# Designing a Minibinder Against a Bacterial Adhesin

The target is an adhesin from Gammaproteobacteria, possibly a single domain of the full protein.

Target sequence: MPPDYRGQVSYKDGVEVPHGTKGSVRPDFCNGTTCSIEVKNYDIGKYADNLINNISKQAIERQKHLPNGMQQQVRIDVRGQHLSALQEFKIIRGIVQKSNGIIKREHIRFITK

The binder is a 79-residue miniprotein that begins as: SDDDDYDDDDENNREDNADDDDDDEKVTRAEIKDILKDAGDIILDLVKEAAESGSEELIEIIERHIRMYIEILKELMKA

A model of the two together, with the target as the first chain:
């Protein structure tokens, strides 16, 4: 992560709010332009569709509470799993489509090591 | 992080495997060609964005997409 990212900041209605605020969202890391969300514990060989749907639903809901113009990045942890090129592209395409473009293709990262 | 929005009721529609174990795993040439078309369109969009912005960051992303494209093309050549 870039050094200007802050961990676990809560947001509601476009502003930073105290941790535990009802109805807030808490991305894993944010800076002034981008929030990064870590996604783990998915078997991508069996549950790629569930992964796509959950990332997309959560991104759409989260965007309602983030500051206007805040971008969302997802980092998908697949360490210990085989990620084929076909599977990787299907997941990227699925997330971009189902998030209605809220998550852009350049903001989808796979963690393989 | 402690994220309690892990609602996974969609997962129940995934376990439909009582029929066979080989025919469902075939990817047709038409499906591969469709995927290649989409991948190519995405690469072209990324190249345009990189040229307009001058972003070195996009070059690395473009390289990764080109590598994915080549691997998918190899699948078509195998089929």
């Amino acid at each position: 992560m870039p050094p200007d990212y802050r961990g676990q900041v809560s947001y509601k209605d476009g502003v930073e709010v105290p941790h535990g605020t009802k109805g807030s969202v808490r991305p894993d890391f944010c800076n002034g332009t981008t929030c990064s969300i870590e996604v783990k514990n998915y078997d991508i060989g069996k549950y790629a569709d569930n992964l796509i749907n959950n990332i997309s639903k959560q991104a759409i809901e989260r965007q309602k509470h983030l500051p206007n113009g805040m971008q969302q990045q997802v980092r998908i942890d697949v360490r210990g799993q085989h990620l084929s090129a076909l599977q990787e592209f299907k997941i990227i395409r699925g997330i971009v489509q189902k998030s209605n473009g809220i998550i852009k293709r350049e903001h989808i990262r796979f963690i393989t090591k | 992080s402690d994220d309690d929005d892990y609602d996974d009721d969609d997962e129940n529609n995934r376990e439909d495997n009582a029929d066979d174990d080989d025919d469902d795993e075939k990817v047709t040439r038409a499906e591969i060609k469709d995927i290649l078309k989409d991948a190519g369109d995405i690469i072209l969009d990324l190249v345009k964005e990189a040229a307009e912005s001058g972003s070195e960051e996009l070059i690395e992303i473009i390289e990764r997409h080109i590598r994915m494209y080549i691997e998918i093309l190899k699948e078509l050549m195998k089929a």

The site centers on a target helix that displays nonpolar Ala85, Leu86, Phe89 and Ile92 among charged Glu88, Lys90 and Arg93. A nearby target loop adds Arg105 and Glu106. The binder faces this surface mainly with its third and fourth helices.

Each round mutates the best design so far, initially the starting one. All structures and binding effects here come from computation, not experiment.

## Round 1: glutamate 11 to tyrosine

Here we change glutamate 11 to tyrosine, and predicted binding is essentially unaffected. In the binder's second helix, neither the acid nor the aromatic ring holds a lasting contact with the target, although the modelled binding geometry moves. We keep Glu11.

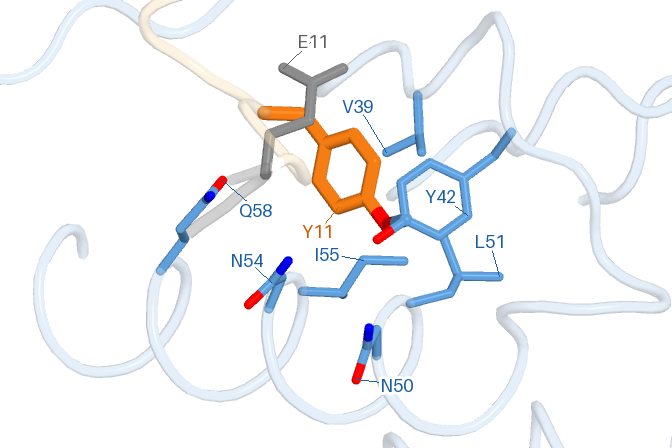
Glutamate 11 to tyrosine near target Tyr42, Leu51 and Ile55, with the old binder overlaid on the new pose (old side chain gray, new one orange, target residues blue). Each close-up shows one of several predicted models, with close polar atoms joined by dashes; a bond that most other predictions lack is treated as absent in the text.

## Round 2: serine 1 to aspartate

With serine 1 changed to aspartate, the binder likely ranks alongside the best design so far. The binder settles differently, but its first residue has no stable partner before or after, so the added charge presumably has little to act on. Ser1 stays.

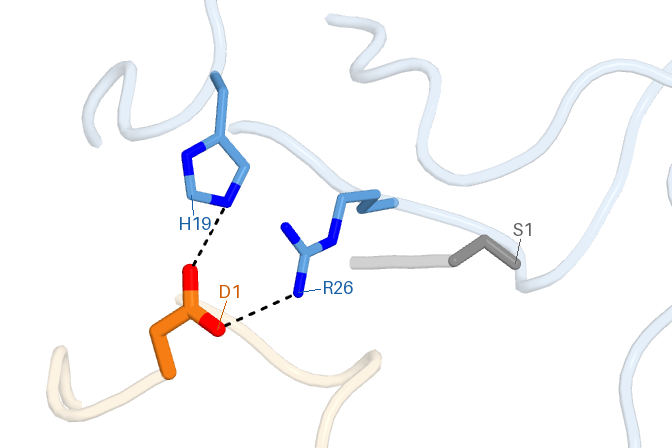
Serine 1 to aspartate near target His19 and Arg26, with the old binder overlaid on the new pose.

## Round 3: isoleucine 72 to methionine

The short version for isoleucine 72 to methionine: likely worse binding. Ile72, in the fourth helix, rests against target Ala85, Leu86 and Phe89. With methionine, the binder can no longer be placed reliably. Both side chains are nonpolar, so this version of the interface may depend on isoleucine's compact, branched shape. We keep Ile72.

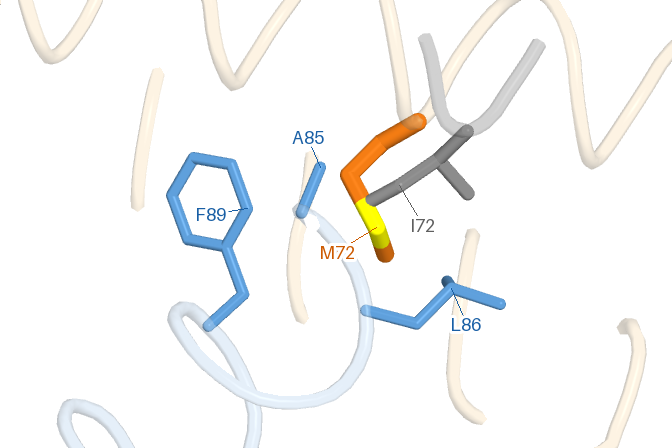
Isoleucine 72 to methionine, with target Ala85, Leu86 and Phe89.

## Round 4: histidine 65 to tyrosine

In terms of binding the target, histidine 65 to tyrosine presumably leaves the binder on par with the best design so far. His65, in the fourth helix, only grazes target Ile92, whereas tyrosine lies against target Phe89 in a shifted complex. The aromatic contact brings no evident net gain, so His65 is retained.

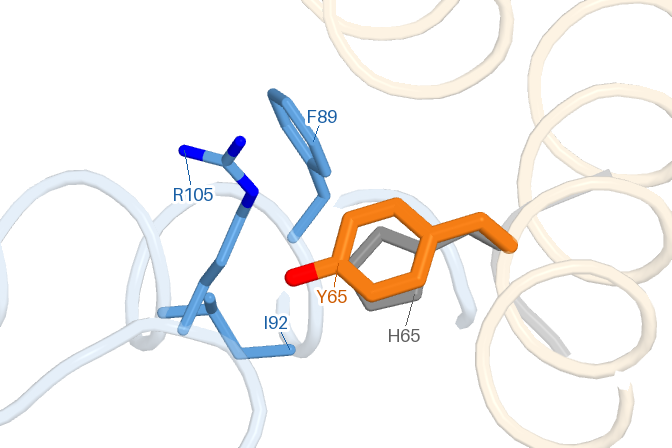
Histidine 65 to tyrosine, with target Phe89, Ile92 and Arg105.

## Round 5: isoleucine 61 to aspartate

Here we examine isoleucine 61 to aspartate, which diminishes predicted binding. Ile61, in the fourth helix, leans on target Glu106, and the mutant has no dependable docked arrangement. Aspartate offers less nonpolar surface and would put one negative charge beside another, either of which could explain the loss. Ile61 stays.

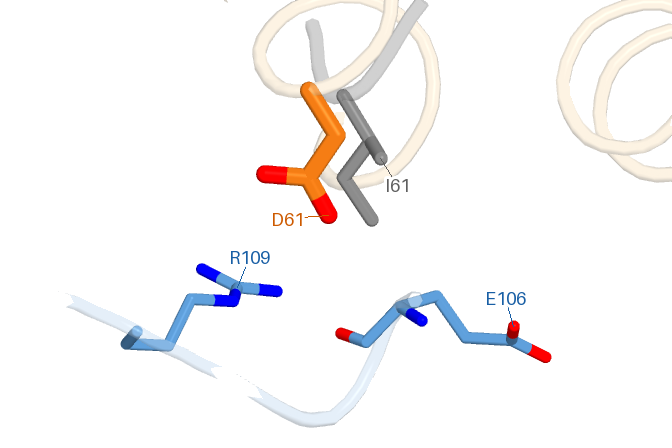
Isoleucine 61 to aspartate, with target Glu106 and Arg109.

## Round 6: aspartate 24 to glycine

With aspartate 24 changed to glycine, the binder likely ranks above the best design so far. Neither residue in this binder loop engages the target steadily, so direct contacts do not explain the gain. Glycine removes a charge from a very acidic stretch and frees the backbone, which may allow the repositioning seen in the model. Gly24 is carried forward.

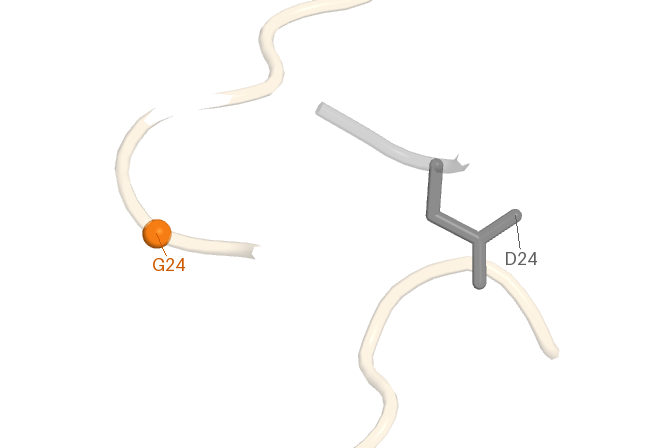
Aspartate 24 to glycine, with the old binder overlaid on the new pose and no target residue near enough to draw.

## Round 7: isoleucine 61 to leucine and histidine 65 to leucine

The short version for isoleucine 61 to leucine together with histidine 65 to leucine: likely much worse binding. Going in, Ile61 touches target Glu106, and His65 now lies against target Phe89 and Arg105. The double mutant yields no trustworthy complex. Leucine branches differently from isoleucine and lacks histidine's flat ring, so shape may be the problem, but we cannot blame either mutation alone. Both are discarded.

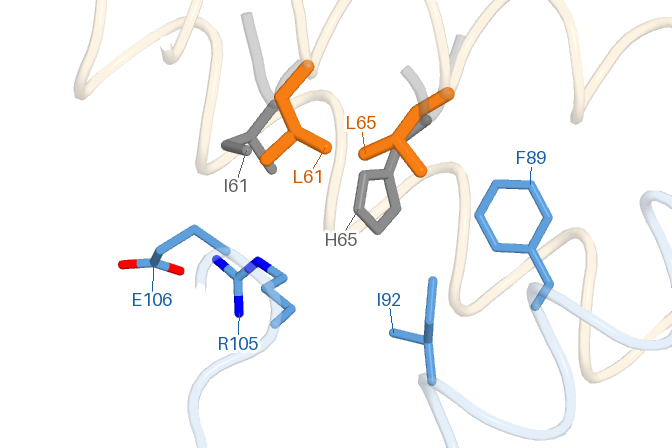
Isoleucine 61 and histidine 65, each to leucine, with target Phe89, Ile92, Arg105 and Glu106.

## Round 8: alanine 39 to glutamine

For binding the target, alanine 39 to glutamine presumably makes the binder inferior to the best design so far. Ala39, in the third helix, sits against target Phe89. Glutamine still touches that ring, but the binder is displaced. A longer, polar side chain probably fits poorly where a methyl group permits close approach. We keep Ala39.

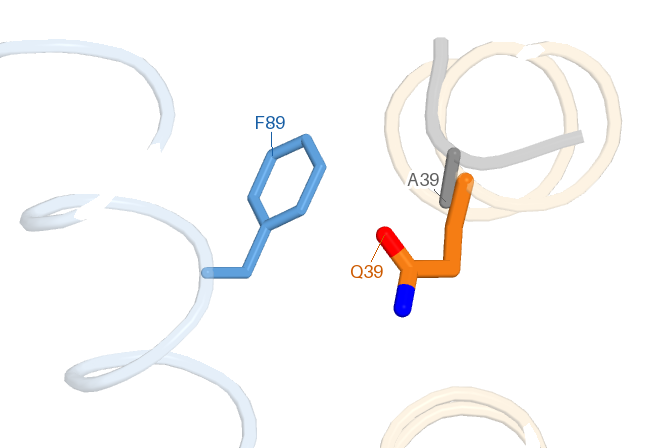
Alanine 39 to glutamine, with target Phe89.

## Round 9: histidine 65 to phenylalanine

Here the mutation is histidine 65 to phenylalanine, and predicted binding is enhanced. Phenylalanine keeps histidine's contacts with target Phe89 and Arg105 and adds Ile92. As the complex adjusts, binder Asp38 comes to rest against target Arg93, and binder Glu49 forms a salt bridge with target Arg105.

A nonpolar ring seems to suit this spot. Tyrosine may have failed to help because its hydroxyl is hard to accommodate, although it was tested before Gly24 was present. Phe65 is carried forward.

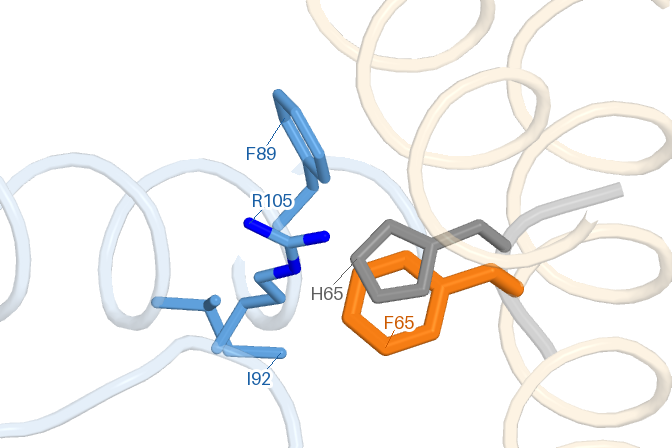
Histidine 65 to phenylalanine, with target Phe89, Ile92 and Arg105.

## Round 10: valine 27 to phenylalanine and arginine 64 to tyrosine

With valine 27 to phenylalanine and arginine 64 to tyrosine, the binder likely outranks the best design so far. Val27, in a binder loop, touches target Leu86, and the larger phenylalanine reaches Lys90 as well. Arg64, in the fourth helix, forms a salt bridge with target Glu88 and a hydrogen bond to the backbone of target Ile108, but lies near the target's positive Arg109. Tyrosine instead hydrogen-bonds to Glu88 and covers Ile92.

In the shifted complex, binder Ile32 gains target Leu86, while binder Ile35 loses target Lys90. Broader packing and relief of charge repulsion could both contribute, and we cannot divide the credit. Both mutations are kept.

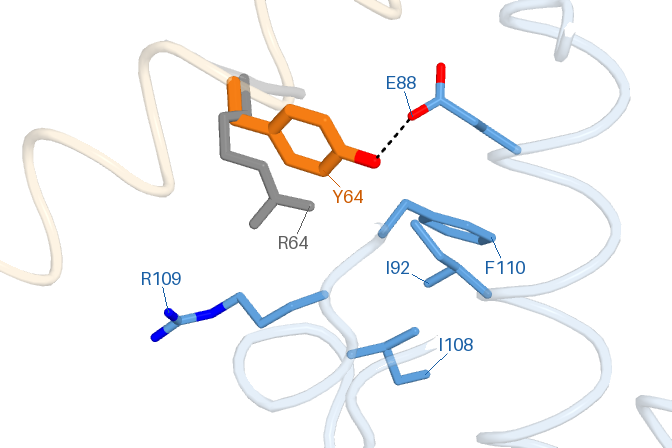
Arginine 64 to tyrosine, with target Glu88, Ile92, Ile108 and Arg109.

## Round 11: isoleucine 35 to methionine

The short version for isoleucine 35 to methionine: likely better binding. Ile35, in the third helix, contacts target Leu86 and Phe89. As the binder resettles, methionine holds both and recovers Lys90. Its longer, flexible chain plausibly helps by reaching the hydrocarbon part of that lysine. Met35 is carried forward.

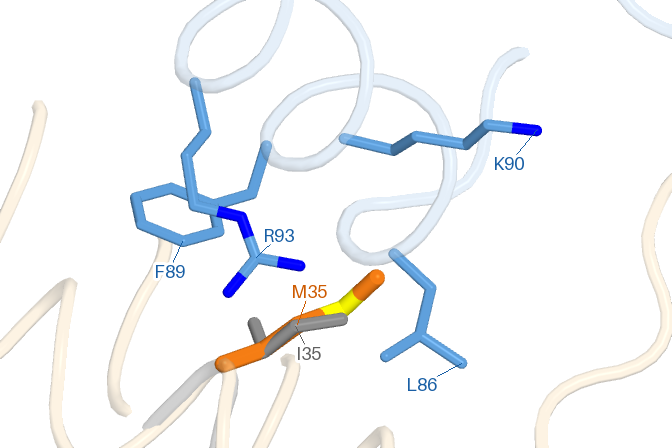
Isoleucine 35 to methionine, with target Leu86, Phe89, Lys90 and Arg93.

## Round 12: isoleucine 72 to methionine

As a way to bind the target, isoleucine 72 to methionine presumably puts this binder level with the best design so far. Methionine meets the same target residues as isoleucine, Ala85, Leu86 and Phe89, with some movement of the binder. The same mutation was unfavorable in round 3, so the changes adopted since may have made the interface more forgiving. Ile72 stays.

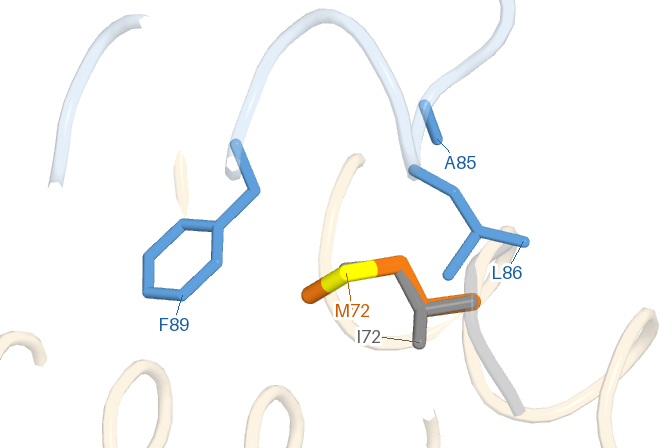
Isoleucine 72 to methionine, with target Ala85, Leu86 and Phe89.

## Round 13: methionine 68 to leucine

Here we try methionine 68 to leucine, and predicted binding is about unchanged. Met68, in the fourth helix, lies across target Glu88, Phe89 and Ile92. With the binder reseated, leucine keeps Glu88 and Phe89 but exchanges Ile92 for Ala85, apparently an even trade of nonpolar contacts. We keep Met68.

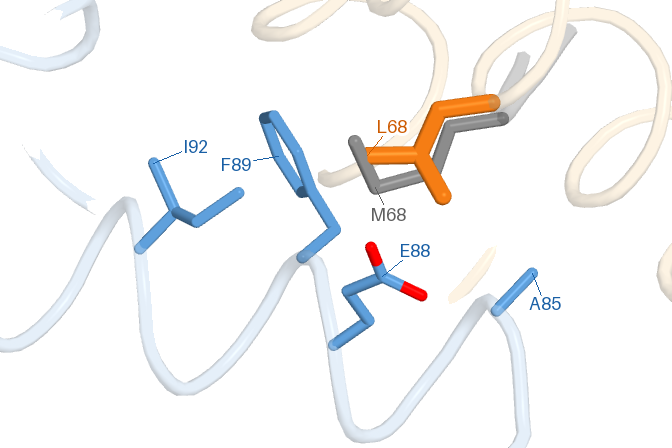
Methionine 68 to leucine, with target Ala85, Glu88, Phe89 and Ile92.

## Round 14: isoleucine 72 to glutamate

With isoleucine 72 changed to glutamate, the binder likely ranks far below the best design so far. Isoleucine covers target Ala85, Leu86 and Phe89, whereas the mutant finds no convincing placement. This design tolerates methionine here, so charge is the probable cause: burying a carboxylate against nonpolar groups strips away its water without supplying a partner. Ile72 is retained.

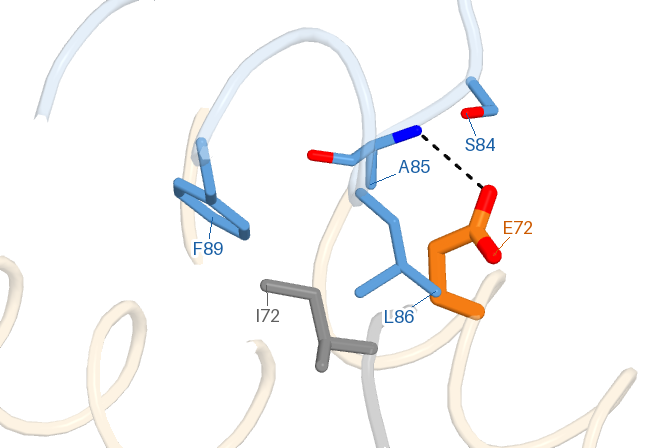
Isoleucine 72 to glutamate, with target Ser84, Ala85, Leu86 and Phe89.

## Round 15: aspartate 34 to serine

The short version for aspartate 34 to serine: likely no change in binding. Asp34, in the third helix, forms a salt bridge with target Arg93, which serine replaces with a hydrogen bond as the complex shifts. A neutral polar group may suffice because binder Asp38 is also available to pair with that arginine. Asp34 stays.

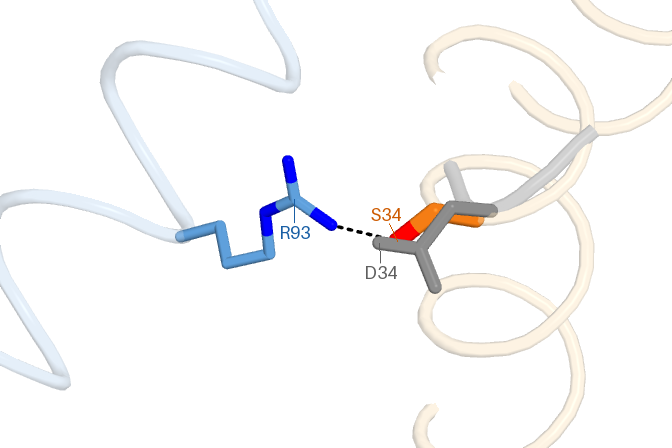
Aspartate 34 to serine, with target Arg93.

## Round 16: aspartate 38 to threonine and tyrosine 64 to glutamate

In terms of binding, aspartate 38 to threonine combined with tyrosine 64 to glutamate presumably leaves the binder weaker than the best design so far. Threonine, in the third helix, preserves aspartate's packing against target Phe89 and Arg93 but loses the salt bridge to Arg93. Glutamate loses tyrosine's hydrogen bond to target Glu88 and its packing against Glu88 and Ile92, finding no lasting replacement, perhaps because Glu88 repels it.

The binder also moves, and its Phe27 loses touch with target Gln87. Either mutation could account for the decline, and neither is kept.

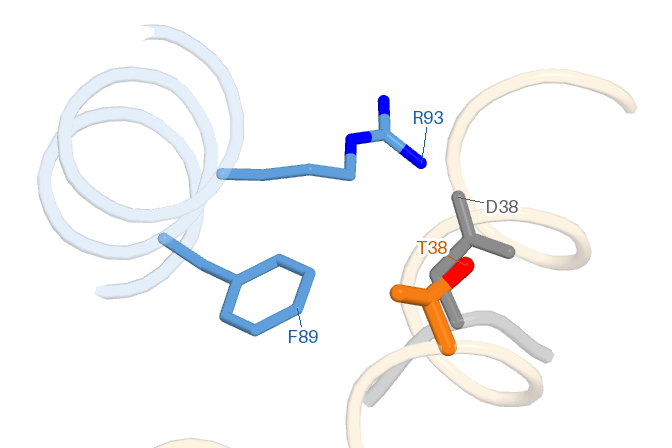
Aspartate 38 to threonine, with target Phe89 and Arg93.

## The resulting design

The overall best design comes from round 11 and carries Gly24, Phe27, Met35, Tyr64 and Phe65. It is predicted to bind far better than the starting design, and its interface is modelled with confidence.

Final sequence: SDDDDYDDDDENNREDNADDDDDGEKFTRAEIKDMLKDAGDIILDLVKEAAESGSEELIEIIEYFIRMYIEILKELMKA

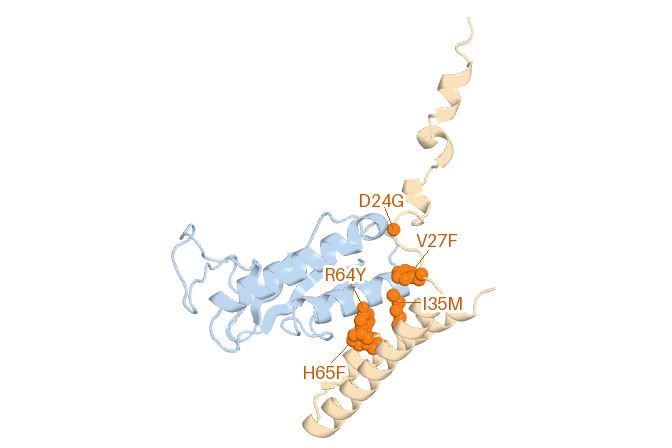
The whole final complex, with the target in pale blue, the binder in pale orange and side chains that differ from the start as orange spheres.

## What this target wants from a binder

The predictions favor close nonpolar packing around target Ala85, Leu86, Phe89 and Ile92. On the binder, that means a long, flexible side chain at position 35, a small one at 39, methionine or leucine at 68, and a hydrophobic one at 72, where isoleucine is the safer choice. Phenylalanine is preferred at 65, beside target Ile92 and Arg105. Binder Phe27 and Tyr64, favored as a pair, extend the coverage, with the tyrosine also hydrogen-bonding to target Glu88.

Around this core, the models pair binder acids with target bases: Glu25 with Lys90, Asp34 and Asp38 with Arg93, and Glu49 with Arg105. Serine serves about as well at 34. Binder Ile61 is best left against target Glu106, and glycine is favored at loop position 24 despite making no steady contact.

The predictions argue against acids at binder positions 61 and 72, a larger polar side chain at 39, leucines at both 61 and 65, and giving up Asp38 and Tyr64 together.